# A minibinder against a DUF1330 domain-containing protein

A glutamate beside a proline marks this largely helical site on the target, a DUF1330 domain-containing protein from the Terrabacteria group. Every structure and binding outcome here is computed; none was measured.

Target sequence: MVHVLVTMKDNPNEPEALAEYKRRATAIRDGYGAELVLRMNVGERLVGALAEESIRLLRFPSADHVRGWLNDPRYLEIIPLREKGYERVTVTILEDIS

Starting minibinder: DDFFSRLFESRRTARRIREAYERLPSRRDREYVERELRRIARSAERRYRRRRGGRRRRRRRWRRYFDGWTPQDLYYLLQ

Structure prediction before any mutation:
Amino acid sequence: MVHVLVTMKDNPNEPEALAEYKRRATAIRDGYGAELVLRMNVGERLVGALAEESIRLLRFPSADHVRGWLNDPRYLEIIPLREKGYERVTVTILEDIS
Amino acid sequence: DDFFSRLFESRRTARRIREAYERLPSRRDREYVERELRRIARSAERRYRRRRGGRRRRRRRWRRYFDGWTPQDLYYLLQ
């Protein structure tokens, strides 16, 4: 199992592109065994300059599943929607410290 | 009814979406979904006006954007 941190800031001018991206990306993602672990908004910013406004913590069976998702031809087709619907978005594999 | 009937032309679709909305596990999720649906609707309406010269000749033609939506689309909005 691996965890994936997704951070995002929506582009409020492109809600249709964002909705369409979420629909297609999530349907593909679910095919790779993804589980939504945590869904949160960024609250008060205390130290630093985190630009994103919300986060998701996902869990996948392996890093290969994460890479499979992001390299799926169906996912590659919707990257323009991702870029249109989000002002900022990151996807990062997290590693266990221990 | 009110909000969902304004967004969806089909009474069946409006009812199905409203029922799924009401089953969302938290008030925060329901508020987010409603806010995003309103944002989508406003954006679709603006696009319709721009393409048609800014006049409102026919009520709610922008609702065609929502054609084919199902309860699953609320799940996707929350992702």

Binder helices 3 and 4 meet that glutamate, target Glu16, while helix 5 and the tail reach target Lys22, Arg23 and Thr26. Each step alters the incumbent, the best design so far, which only an improvement replaces. Residues are the binder's unless marked as the target's.

## The tail and nearby helices

Q: Would R47K, Y65G, D73N and Q79H together be expected to raise or lower binding?

A: Lower it greatly, most likely. No reliable pose emerges. The changes may disturb the salt bridges of Arg47 with target Glu14 and Glu16, and of Asp73 with target Arg23, plus Gln79's hydrogen bond to target Arg29.

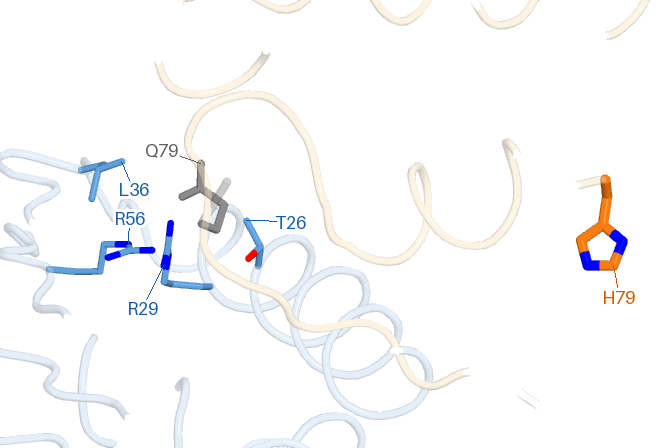
Q79H overlaid on the incumbent's pose, old side chain gray and new orange, with target Thr26, Arg29 and Arg56 blue. Only one of the repeated predictions is pictured each time, with dashes for its possible hydrogen bonds; a bond that most other predictions lack is treated as absent in the text.

Q: Is the Y65W, Y76W, Q79F variant predicted to bind more tightly than the incumbent?

A: No, far more weakly. Its placement is uncertain. Tryptophans may crowd target Glu16 and Arg23, where the tyrosines rest, and phenylalanine cannot reproduce Gln79's side-chain hydrogen bond.

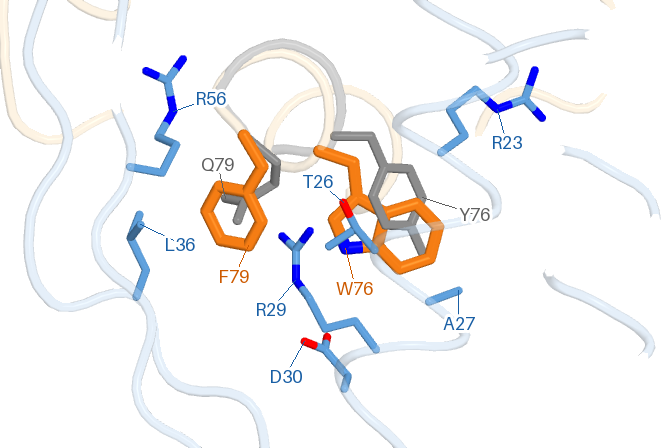
Q79F and Y76W with target Arg23, Thr26 and Arg29.

## Along the target helix

Q: Do R28Q, I40A and W69L make a better or worse predicted binder?

A: A much worse one. It finds no dependable pose. Of the original three, only Ile40 steadily touches the target, at Pro15; shrinking it and Trp69 might also loosen the binder's fold.

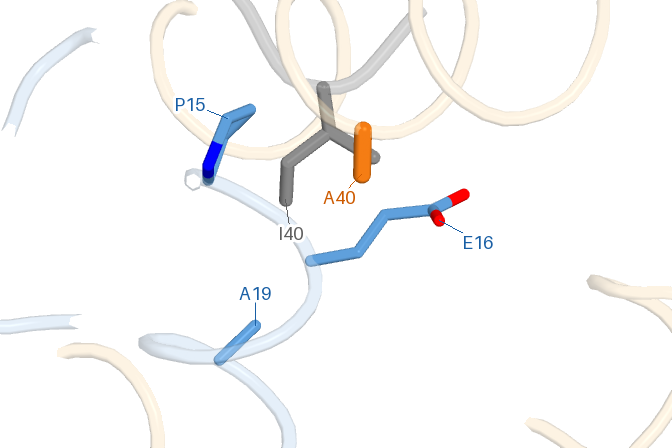
I40A with target Pro15, Glu16 and Ala19.

Q: Is the E36I, Y65F, Y76N variant expected to bind worse?

A: No, better, and it becomes the incumbent. Ile36 removes a negative charge near target Asp10, plausibly easing repulsion, and Tyr32 gains a hydrogen bond to that aspartate. Phe65 lies against target Glu16 and now Ala19, while Asn76 keeps contact with target Arg23 but loses Thr26. No single change can take the credit.

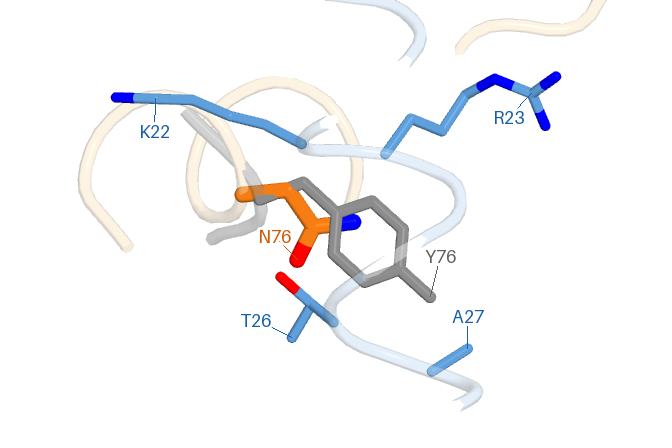
Y76N with target Lys22, Arg23 and Thr26.

Q: Is predicted binding preserved with I40Q, R47F and D73E?

A: No, it falls sharply. The model cannot place this variant reliably. Phenylalanine cannot keep Arg47's salt bridge to target Glu16, and glutamine may fit poorly where Ile40 meets target Pro15.

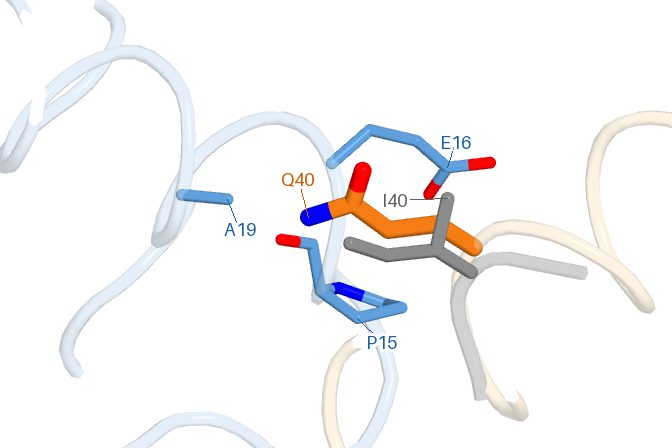
I40Q overlaid on the incumbent's pose, with target Pro15 and Glu16.

Q: Would R39D, S43A, N76S and L77E likely raise or lower binding?

A: Lower it steeply, by prediction. The pose is unresolved. Alanine lacks the hydroxyl linking Ser43 to target Glu16, and glutamate puts a possibly unwelcome charge where Leu77 covers target Ala19.

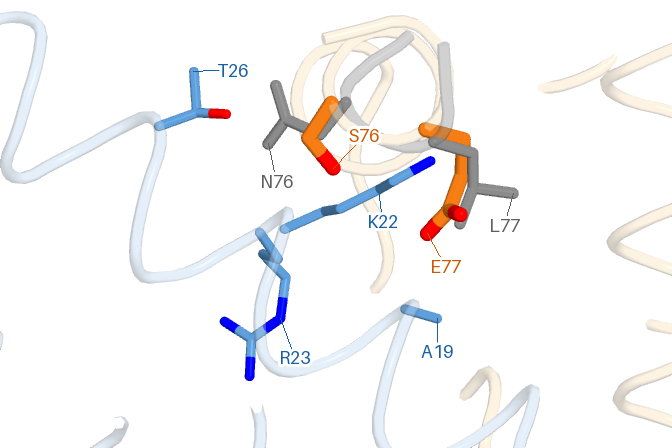
N76S and L77E with target Ala19, Lys22 and Arg23.

Q: Is the D1M, F3L, I40T, A44L variant modelled to bind more tightly?

A: Yes, and all four changes carry forward. Thr40 trades isoleucine's packing against target Pro15 for a hydrogen bond to its backbone. Leu44 rests against target Glu16, which alanine only grazed. Either may help, as may new contacts from Trp69 and Asn76 to target Arg23. Positions 1 and 3 make no lasting target contact.

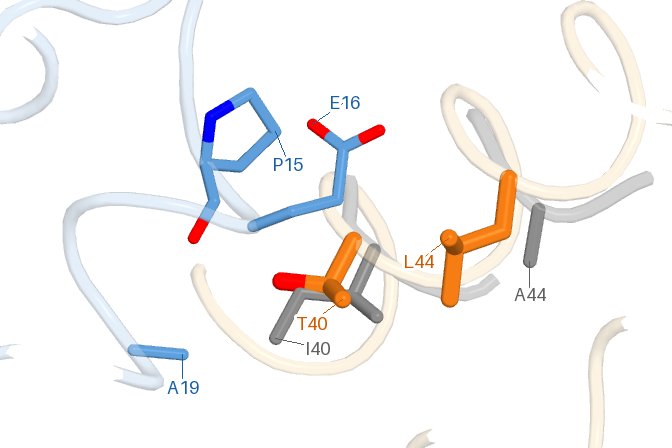
I40T and A44L with target Pro15, Glu16 and Ala19.

Q: Do D29E, T40F and W69E give a better or worse predicted binder?

A: A far worse one. No trustworthy pose results. Phenylalanine cannot make Thr40's hydrogen bond, losing Trp69 removes a ring beside target Arg23, and lengthening Asp29 may misalign its salt bridge with target Arg39.

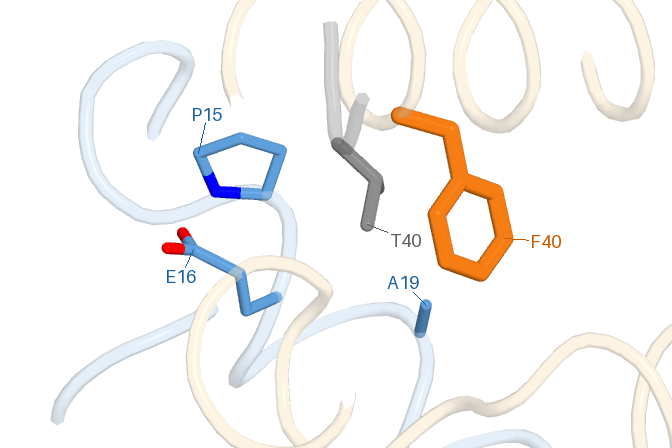
T40F overlaid on the incumbent's pose, with target Pro15 and Glu16.

Q: Is the L44V, N76D, L77I, L78F variant expected to bind worse?

A: Yes, much worse. Its position is unclear. Valine and isoleucine branch close to the backbone, so they may not reproduce the fit of Leu44 against target Glu16, or Leu77 against target Ala19 and Lys22.

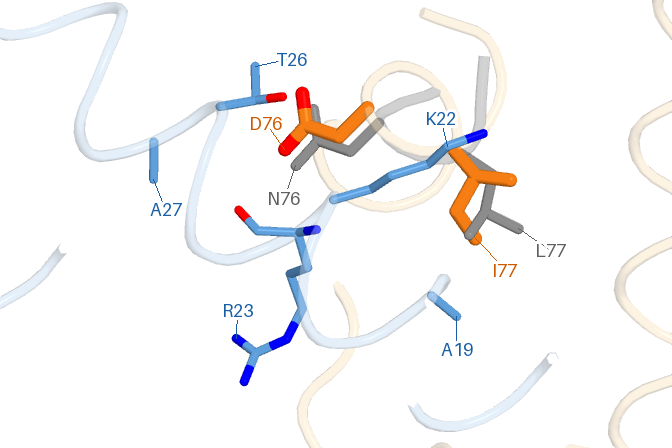
N76D and L77I with target Ala19, Lys22 and Arg23.

## Around target Asp10

Q: Does predicted binding hold up with Y32W, I36L and D73N?

A: No, it drops heavily. Without a firm pose, the suspects include losing Tyr32's hydroxyl beside target Asp10 and Asp73's charge beside target Arg23.

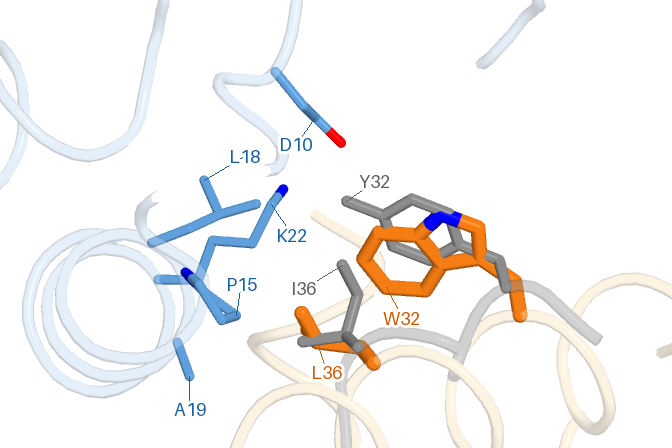
Y32W and I36L with target Asp10, Pro15 and Leu18.

Q: Would I36Q, T40I and F65Y be expected to raise or lower binding?

A: Lower it, most likely. Ile40 loses the hydrogen bond to target Pro15, and Tyr65 only brushes target Glu16 and Ala19, where phenylalanine sat closely. Both losses may contribute. Gln36, like isoleucine, makes only glancing contact.

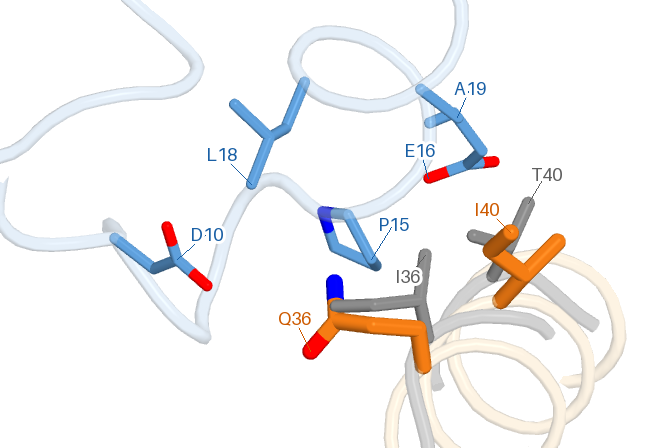
T40I and I36Q with target Asp10, Pro15 and Glu16.

Q: Is the Y32F, N76M, L77Y variant predicted to bind more tightly?

A: No, much more weakly. Its arrangement is doubtful. The new side chains cannot reproduce Tyr32's hydrogen bond to target Asp10 or Asn76's to the backbone of target Arg23, and Tyr77 may be too bulky.

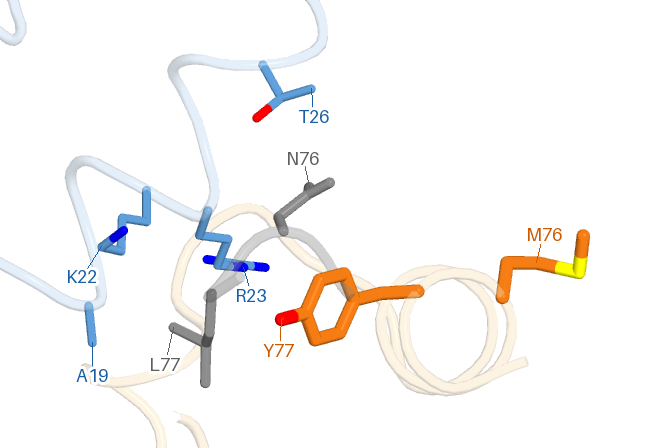
L77Y and N76M overlaid on the incumbent's pose, with target Ala19 and Arg23.

Q: Do Y32F, R47M and L78K make the modelled binder better or worse?

A: Far worse. The complex is poorly defined. Tyr32's hydroxyl goes again, Arg47's charge no longer complements target Glu16, and Lys78 may be repelled by target Arg39 and Arg56.

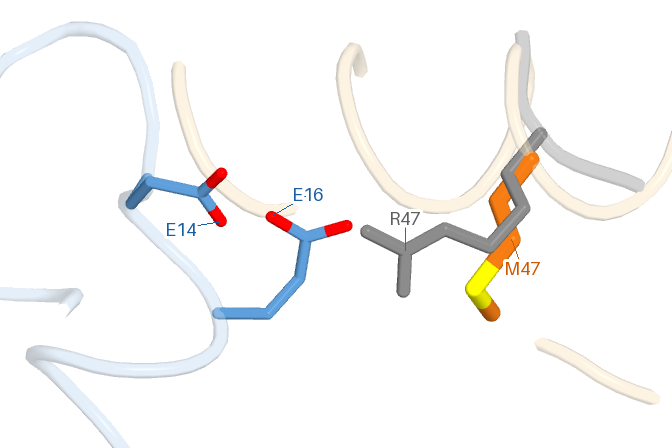
R47M overlaid on the incumbent's pose, with target Glu14 and Glu16.

## From target Pro15 to the binder's tail

Q: Is the E9R, R39L, R57P variant expected to bind worse?

A: No, better, and it becomes the incumbent. Leu39 sits against target Pro15 as arginine did, and may suit that nonpolar ring better. Loop positions 9 and 57 have no consistent target partner, so the contacts leave the gain unexplained.

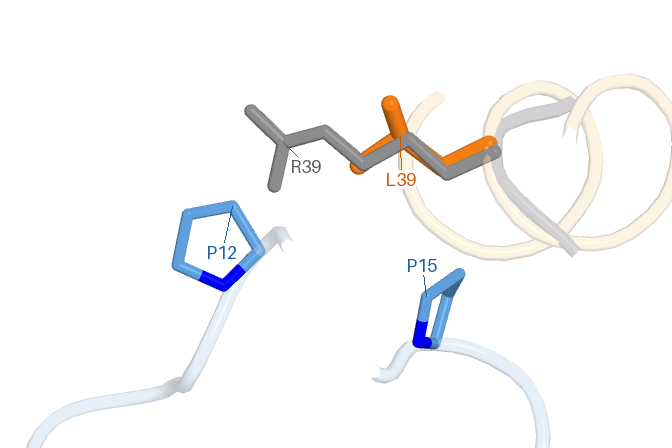
R39L with target Pro12 and Pro15.

Q: Is predicted binding preserved with L39M, R47H, F65H and Q79K?

A: No, it is greatly reduced. No clear pose appears. Histidines probably substitute poorly for Arg47's charge and Phe65's packing at target Glu16, and Lys79 brings positive charge toward target Arg29.

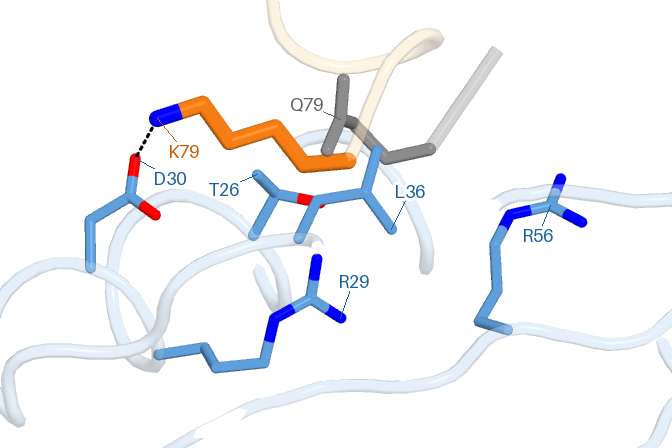
Q79K with target Thr26, Arg29 and Arg56.

Q: Would R28H, T40I, R47I and Q79Y likely raise or lower binding?

A: Lower it markedly, by prediction. Ile40 forfeits the hydrogen bond to target Pro15, and Ile47 the salt bridge to target Glu16. Tyr79 lies against target Thr26 and Leu36 but loses hydrogen bonds to target Lys22, Arg29 and Arg56. Packing apparently cannot make up for these polar links.

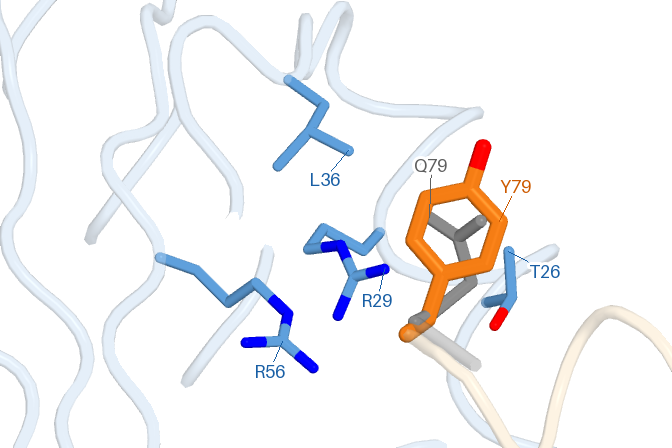
Q79Y with target Thr26, Arg29, Leu36 and Arg56.

Q: Do D29E, T40H, L77W and L78Q give a better or worse predicted binder?

A: A much worse one. Its docking is uncertain. Large rings may not fit where Thr40 meets target Pro15 and Leu77 meets target Ala19.

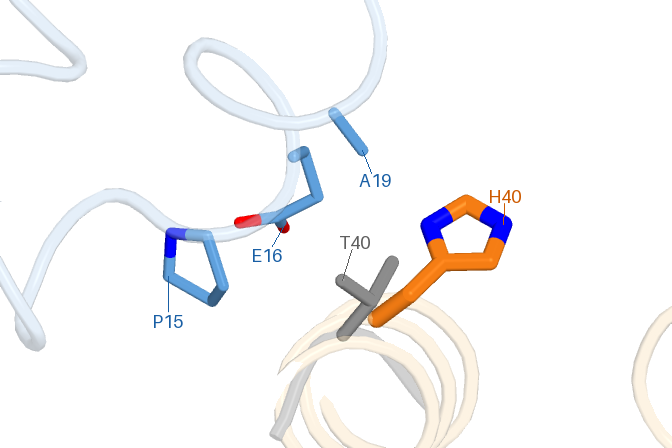
T40H overlaid on the incumbent's pose, with target Pro15, Glu16 and Ala19.

## The whole interface

The best design comes from step 14 and is predicted to bind far better than the start, with a confidently modelled interface. It carries D1M, F3L, E9R, E36I, R39L, I40T, A44L, R57P, Y65F and Y76N.

Final sequence: MDLFSRLFRSRRTARRIREAYERLPSRRDREYVERILRLTARSLERRYRRRRGGRRPRRRRWRRFFDGWTPQDLYNLLQ

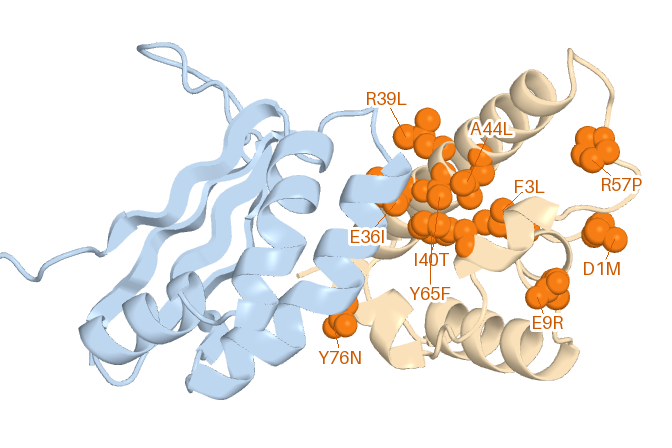
The final complex, target pale blue and binder pale orange, with side chains that differ from the start as orange spheres.

Because changes come in groups, each position's preference is an inference. Around target Pro15 and Glu16, the predictions favor nonpolar Leu39, Leu44 and Phe65, small hydrogen-bonding Thr40 and Ser43, and positive Arg47. Near target Asp10, they favor Tyr32's hydroxyl and uncharged Ile36.

Elsewhere they favor acidic Asp29 and Asp73 opposite target Arg39 and Arg23, aromatic Trp69 and polar Asn76 at target Arg23, and Leu77 over target Ala19. Gln79 and the backbone of Leu78 secure the tail with hydrogen bonds.

The predictions disfavor combinations that put rings at binder positions 40 or 77, or that replace Tyr32, Arg47, Asp73, Leu77 or Gln79.